Designing an antibody Fv against Stress response regulator protein 1

The binder covers a patch of Stress response regulator protein 1 where an alanine-rich helix runs into a loop bearing charged side chains. Every structure and outcome described here is a computed prediction, untested by experiment.

Target sequence: MLLSKRHVEPRVLLIEDAEETRELSRMALESQACHVAGVSSAEAALGLLAAGERFDLMFTDVNLGRVSGIEAANRVRGLYPELPILVTSGMDQHAVLPQLQDGIHFLPKPYNMSELLDAIRLCFRHADVGVLTGADAQAA

Starting design: VH: QVQLVQSGAEVKKPGASVKVSCKASGYTFTDFAIHWVRQAPGQGLEWMGYIIIIEDSTKYNEKFKGKATMTSDTSASTAYMELSSLRSDDTAVYYCARIGKRYRYLAYWGQGTTVTVSS VL: DIVMTQSPSTLSASVGDRVTITCKASQSISKYLAWYQQKPGKAPKLLISDATKLQSGVPSRFSGSGSGTEFTLTISSLQPDDFATYFCQQANPTPITFGQGTKLEIK

Structure prediction before any mutation:
């Protein structure tokens, strides 16, 4: 079953500093026909985006060492408004959600595969409905 | 104005190496990667890879791994691409390029550097 | 790697003609396609982003359409400055790949 009707084999930018957790998340996403770019830091993720690497979803943990996943998510949301963002944390959602810009989705830990896939499908449904192209006004 | 200015044309013999430079101006050099694209005579465009300046990290098209080495000098706002063990089929124009800020496509291009490999 | 196939390879046309160049991707690339114009001895010039979005300064006679696997570039009324080679490019995912080019020649 496809995670998105708009994306055949979605490309996911995965940010997780713990290697074992990153590989488990990669394997879970790959089992659902995603292509995964796993990075260990927010800085590495921002670099890939700055190079023009294109992703259908950014999936980030909050606890990432120097730059938090909250800070990364908010920066990416401001720079790349069409990119769906999913943030995961073991912290209480009432502590995390107020720190996130509008449109960033949250997946509380612990989660199972079904919960992960449902959260991702929600991200893609929101993007499908709310897709806007800012450049349409610039067409001559 | 964003500008990418490349080093001049090079004529090399097979087996030599060449290092092409790309000097950037008009923006903060570390904010964007530099891409390299080649075009053989009468042929289309081939993406060779990019260097992420702030991370000093590279991604190569598999076709060019071992042939091309991309580096940068942040203090000089300059990216480099070195081609090793040159062969006649390395004869091409080599471009550096940068994505646009709003649209994530190659909006800014250097003028190109012609590398000719002949015996 | 995603293969981009352009047609035709060469197109002869007169000033004032409406021309259409097509680009086909070997798998869906959504809207993530660009069009470039290249004149001899010059670097490529970005014309269209995201299949349909004209770059600033590009004349309105240029338009792009398509999504998924099939895309078109249309020049509604050909001008002398438009004789060039045109390339499509996909950017989803890497490696970035280009079509082989369409040379637009004066008839």
């Amino acid at each position: 079953m496809l995670l998105s009707k708009r994306h055949v084999e979605p490309r996911v930018l995965l940010i997780e500093d713990a290697e074992e957790t990153r590989e488990l998340s990669r394997m879970a996403l790959e089992s659902q026909a995603c292509h995964v770019a796993g990075v260990s830091s927010a800085e590495a993720a921002l670099g890939l985006l700055a190079a023009g690497e294109r992703f259908d979803l950014m999936f980030t943990d909050v606890n990432l060492g120097r730059v938090s996943g909250i800070e990364a998510a908010n920066r990416v949301r401001g720079l790349y408004p069409e990119l769906p963002i999913l943030v995961t944390s073991g912290m209480d959602q009432h502590a995390v959600l107020p720190q996130l810009q509008d449109g960033i989705h949250f997946l509380p830990k612990p989660y199972n595969m079904s919960e992960l896939l449902d959260a991702i499908r929600l991200c893609f449904r929101h993007a499908d409905v709310g897709v806007l192209t800012g450049a349409d006004a610039q067409a001559a | 104005q964003v500008q990418l200015v490349q080093s001049g044309a090079e004529v090399k013999k097979p087996g030599a190496s060449v290092k092409v430079s790309c000097k950037a101006s008009g923006y903060t050099f570390t904010d964007f990667a530099i891409h390299w694209v080649r075009q053989a005579p009468g042929q289309g465009l081939e993406w060779m890879g990019y260097i992420i300046i702030i991370e000093d990290s590279t991604k190569y098209n598999e076709k060019f791994k071992g042939k091309a080495t991309m580096t940068s000098d942040t203090s000089a706002s300059t990216a480099y691409m070195e081609l090793s063990s040159l062969r006649s089929d390395d004869t091409a124009v080599y471009y550096c390029a940068r994505i646009g800020k709003r649209y994530r496509y190659l909006a800014y291009w250097g003028q190109g550097t012609t590398v000719t490999v002949s015996s | 790697d995603i293969v981009m196939t352009q047609s035709p390879s060469t197109l002869s046309a007169s000033v004032g003609d409406r021309v259409t160049i097509t680009c086909k991707a070997s798998q869906s690339i959504s809207k993530y396609l660009a069009w470039y114009q290249q004149k001899p001895g010059k670097a490529p010039k970005l014309l269209i982003s995201d299949a349909t979005k004209l770059q600033s300064g590009v004349p309105s006679r240029f338009s792009g359409s398509g999504s998924g696997t099939e895309f078109t570039l249309t020049i509604s009324s050909l001008q002398p400055d438009d004789f060039a080679t045109y390339f499509c490019q996909q950017a989803n995912p890497t490696p970035i790949t280009f079509g082989q080019g369409t040379k637009l020649e004066i008839k």

Residues are numbered sequentially along each chain, not by an antibody scheme. Binder residues are marked VH or VL, and all others belong to the target.

What happens when the starting design receives VH I99Y and VL P93D? Predicted binding is greatly reduced, and the starting design stays. VH Ile99 originally rests against Gly52 and VL Pro93 against Arg11, but the mutant cannot be placed reliably on the target. Tyrosine may be too bulky so near the target's backbone, though either replacement could be responsible.

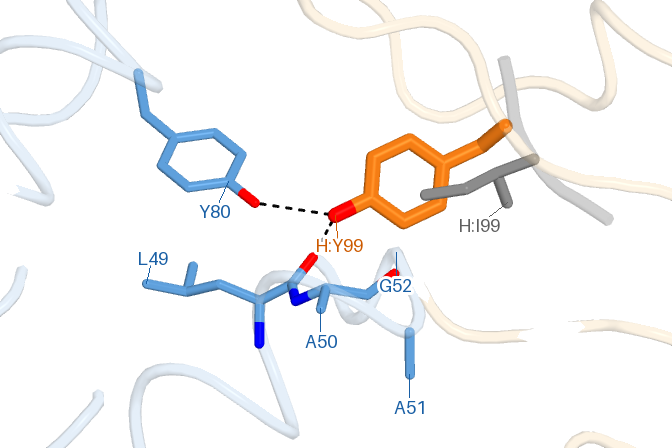
VH I99Y is shown with the old side chain in gray, the new one in orange, and target residues including Ala51, Gly52 and Tyr80 in blue. Throughout, dashed lines are the polar contacts of just the one model drawn; only those that persist from model to model count as bonds in the text.

How does a mutant with VH R104Q and VL N92D fare? Predicted binding is improved, making this the best design so far. VH Arg104 hydrogen-bonds to the backbone of Leu49 and Glu53, but puts its positive charge near Arg54. The neutral glutamine bonds to the backbone of Ala51 and Gly52 instead. VL Asp92 turns the asparagine's simple contact with Arg54 into a salt bridge, and in the shifted pose VH Tyr103 meets Arg54 too. Together, the replacements probably give that arginine more favorable electrostatic surroundings.

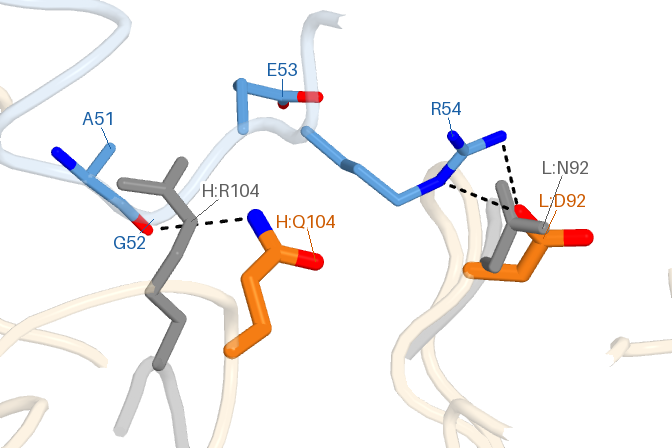
VH R104Q and VL N92D appear beside target residues Ala51 to Arg54, with the old binder laid onto the new pose.

What do VH G100L and VH K101G do? Predicted binding is essentially unchanged, and neither is kept. VH position 100 has no stable contact as glycine or leucine, and VH position 101 only grazes Tyr80 either way. VH Arg102 gains a hydrogen bond to the Phe55 backbone but loses its salt bridge to Glu82, and some contacts with Gly52 go, so gains and losses may cancel.

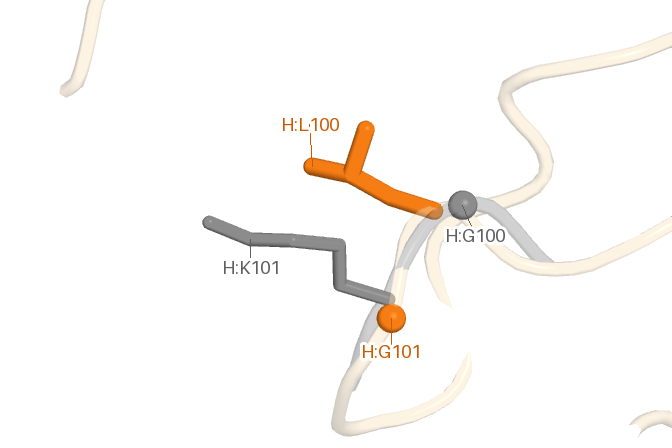
VH G100L and VH K101G are shown with no target residue near enough to draw.

What follows from VH A33M with VH I99V? The pair is predicted to be severely damaging and is dropped. VH Ala33 and VH Ile99 both lie against Ala51, and the former shares a backbone hydrogen bond with Ala50. The mutant has no dependable pose. Methionine may crowd this close fit, or the shorter valine may leave a gap.

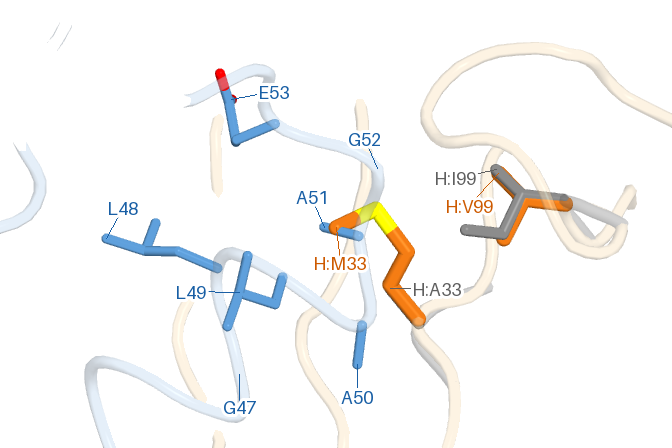
VH A33M and VH I99V are laid onto the earlier pose, beside target residues Gly47 to Glu53.

How do VH K101R and VH Q104F affect the design? They are expected to help, and both join the best design so far. The phenylalanine trades glutamine's hydrogen bonds for packing along Ala51, Gly52 and Glu53, where the lack of a side chain on glycine plausibly lets a flat ring approach. The arginine brushes Gly78 to Tyr80 and the target's C-terminal tail, whereas lysine only skims Tyr80. The gain comes despite a lost salt bridge between VH Lys59 and Glu53.

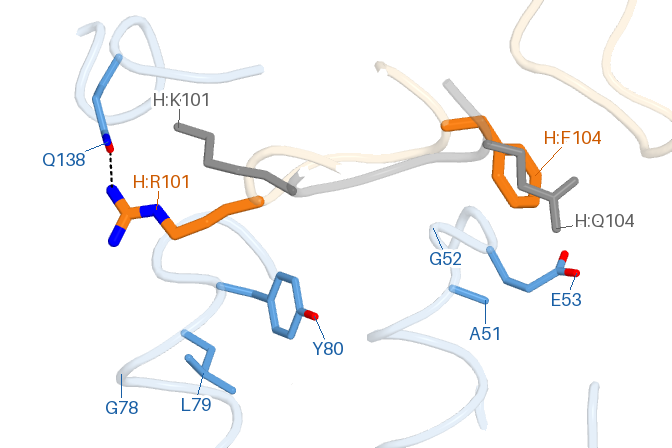
VH Q104F and VH K101R are drawn with target residues Ala51 to Glu53, Gly78 to Tyr80, and Gln138.

What about VH E55I, VH S57T and VL P93I together? The combination is predicted to be advantageous, and all three are carried forward. VH Ile55 touches Glu43 and Ala44 as the glutamate does, but without setting one acid beside another. VH position 57 remains out of steady contact, and VL Ile93 just reaches Arg11, which the proline no longer holds. The pose also moves, bringing VH Phe32 onto Ala50 and VH Ile52 onto Leu48, so the source of the gain is uncertain.

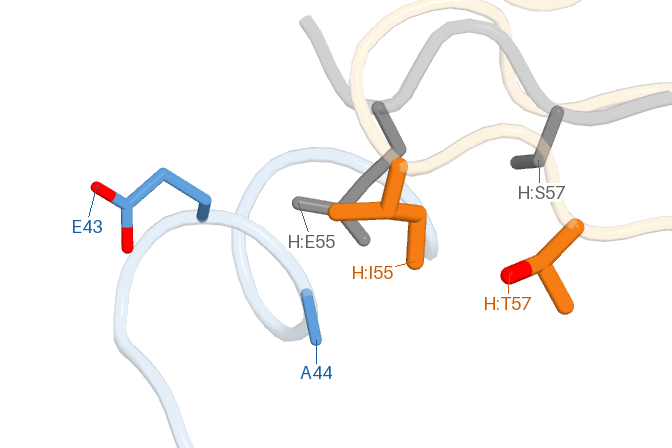
VH E55I and VH S57T are shown with target Glu43 and Ala44.

What is the effect of VH Y103T with VL K53N? Predicted binding is sharply reduced, so the mutant is set aside. Threonine loses the tyrosine's contact with Arg54, while VL position 53 has no steady partner before or after. The binder shifts, and VH Arg101 gives up its bonds to Leu79 and Glu82. The tyrosine ring may help hold the pose, since new contacts to Arg54 from VH Phe104 and VH Tyr105 do not compensate.

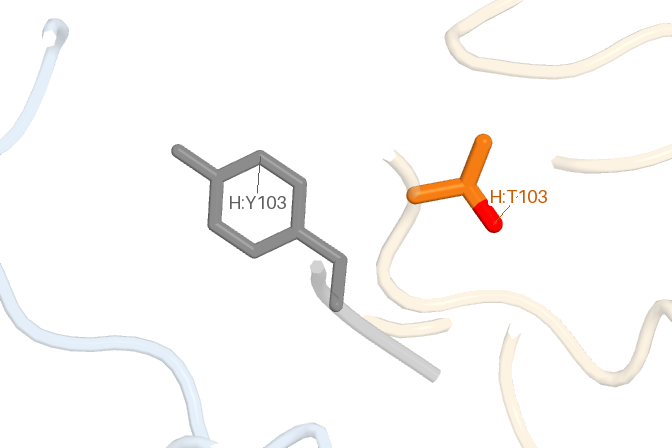
VH Y103T is shown with the old binder laid onto the new pose and no target residue within drawing distance.

How does the design respond to VH F104W and VL D92Y? They are expected to hurt and are not kept. Tryptophan still covers Gly52 and Glu53 and bonds to the Ala51 backbone, but the main-chain hydrogen bond to Gly52 disappears. VL Tyr92 exchanges the salt bridge with Arg54 for packing and a hydrogen bond from its own backbone. The larger ring, the lost charge or both could explain the decline.

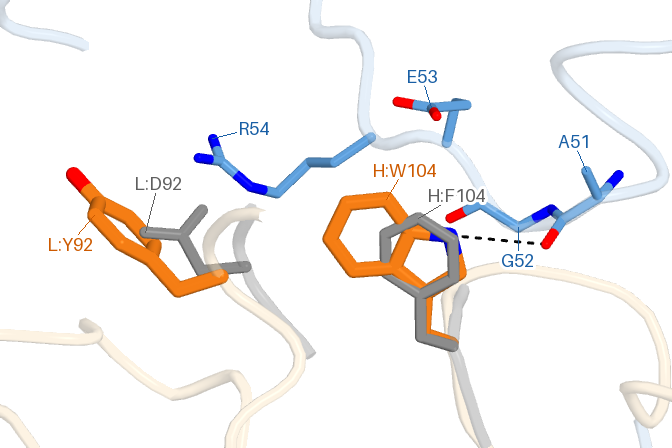
VH F104W and VL D92Y appear with target residues Ala51 to Arg54.

What comes of combining VH I99Y, VH R102Y and VL K53F? This mutant is predicted to be highly damaging and is discarded. In the best design so far, VH Ile99 fits against Ala50 to Gly52, VH Arg102 meets Tyr80 and pairs with Glu82, and VL Lys53 has no stable contact. No trustworthy pose emerges for the mutant. That echoes the earlier mutants at VH position 99 and suggests a tight steric requirement, although none changes it alone.

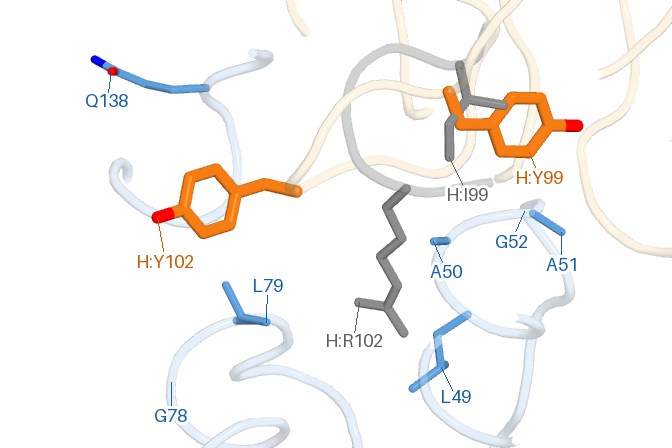
VH I99Y and VH R102Y are drawn with target residues Leu49 to Gly52, Gly78, Leu79 and Gln138.

Where do VH R101P, VH R102K and VH F104R lead? Predicted binding is reduced by a wide margin, and none is retained. Both original arginines form salt bridges with Glu82, whereas neither proline nor lysine keeps a steady contact in the altered pose. VH Arg104 lies against Gly52 and Arg54, again bringing like charges together. Proline may also distort the loop, so lysine's own effect cannot be judged.

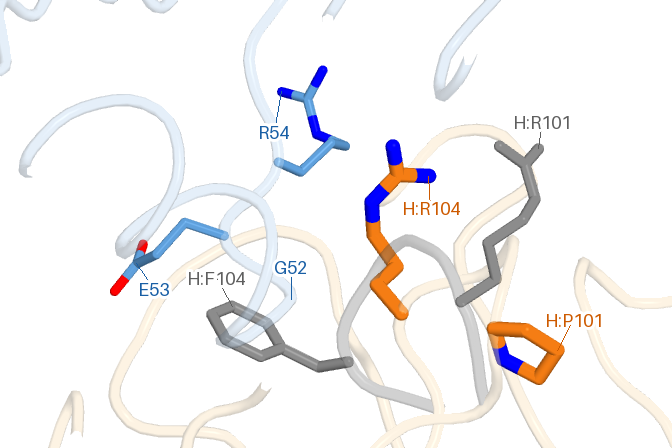
VH F104R and VH R101P are shown with target Gly52, Glu53 and Arg54, the old binder laid onto the new pose.

What happens with VL Y32T and VL D92F? They are predicted to be tolerated, but the best design so far stands. Threonine only grazes Arg54, against which the tyrosine packs. Phenylalanine replaces the aspartate's salt bridge with packing and a backbone hydrogen bond to the same arginine. That salt bridge therefore seems dispensable when other contacts take its place.

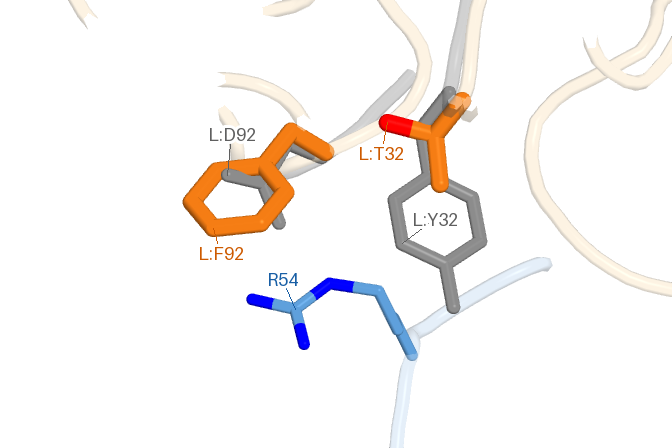
VL D92F and VL Y32T are shown beside target Arg54.

How does a mutant carrying VH D31R and VH I55E compare? Predicted binding is about unchanged, and it is not adopted. VH position 31 goes from skimming Ala50 to sitting near the like-charged Arg75, while the restored glutamate keeps Ala44 but loses Glu43. VH Arg101 also loses its bonds to Leu79 and Glu82. New packing on Ala51 and Tyr80 may compensate, but the contacts do not fully explain the result.

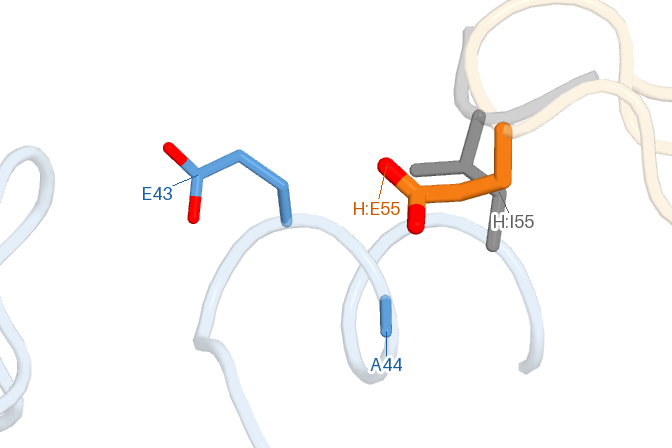
VH I55E is drawn with target Glu43 and Ala44.

What do VH I54F, VH R101M and VL Y32Q bring? Predicted binding is reduced, and they are left behind. VH Phe54 makes fuller contact with Glu43 than isoleucine does, and VL Gln32 stays against Arg54. Methionine, however, merely brushes Tyr80, whereas arginine bonds to the Leu79 backbone, pairs with Glu82 and touches Ala139 and Ala140. That loss is a plausible cause, though the previous mutant sheds the same polar bonds without a net penalty.

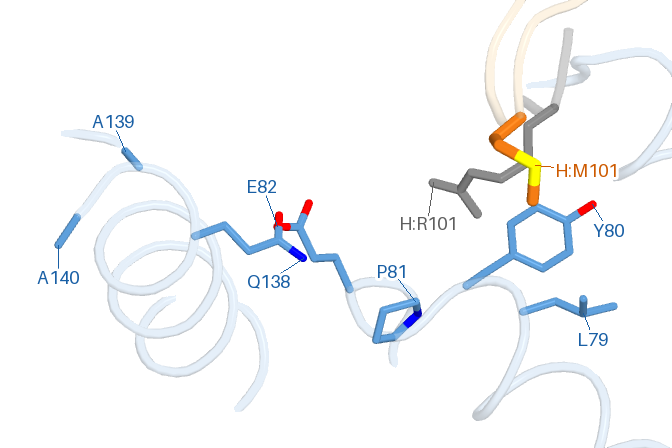
VH R101M appears with target residues Leu79 to Glu82 and Gln138 to Ala140.

What results from VH D31E and VL I93V? The pair is predicted to be tolerated, with no advantage, and is not kept. Where aspartate only grazes Ala50, the longer glutamate forms a salt bridge with Arg75. Valine touches Arg11 as lightly as isoleucine. An ion pair at the rim may add little because water competes for both charges.

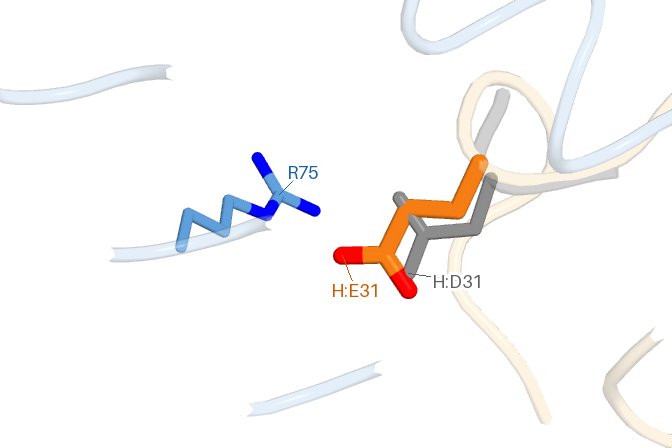
VH D31E is shown with target Arg75.

The best design overall carries VH E55I, S57T, K101R and R104F, with VL N92D and P93I. Its predicted binding is greatly improved over the start, and its interface is modelled with confidence.

Final design: VH: QVQLVQSGAEVKKPGASVKVSCKASGYTFTDFAIHWVRQAPGQGLEWMGYIIIIIDTTKYNEKFKGKATMTSDTSASTAYMELSSLRSDDTAVYYCARIGRRYFYLAYWGQGTTVTVSS VL: DIVMTQSPSTLSASVGDRVTITCKASQSISKYLAWYQQKPGKAPKLLISDATKLQSGVPSRFSGSGSGTEFTLTISSLQPDDFATYFCQQADITPITFGQGTKLEIK

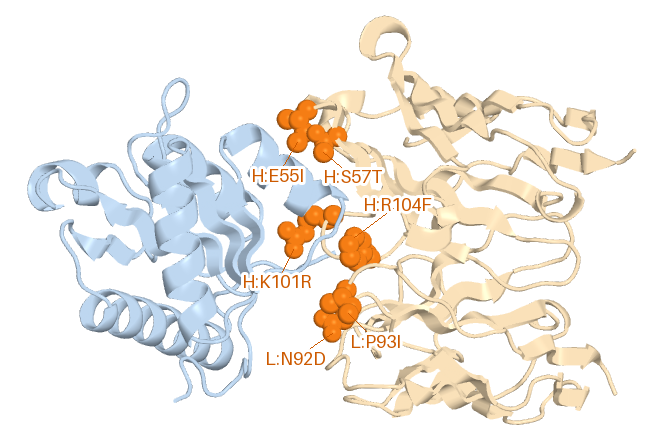
The whole final complex shows the target in pale blue and the binder in pale orange, with side chains that differ from the start as orange spheres.

The predictions favor a close fit over Ala50 to Gly52: a small VH Ala33, a branched hydrophobic VH Ile99 and a flat VH Phe104, with VH His35 bonding to the target's backbone. Around this core they favor complementary charges, with VH Lys59 facing Glu53 and VH Arg101 and VH Arg102 facing Glu82. Arg54 is best met by aromatic VH Tyr103 and acidic VL Asp92, although phenylalanine can serve at the latter position. VH positions 31 and 55 appear more permissive. Since the replacements all come in groups, the cautions are inferences: avoid resizing VH residues 33 and 99, removing the ring at VH 103, stripping the arginines that face Glu82, or placing a positive charge at VH 104 beside Arg54.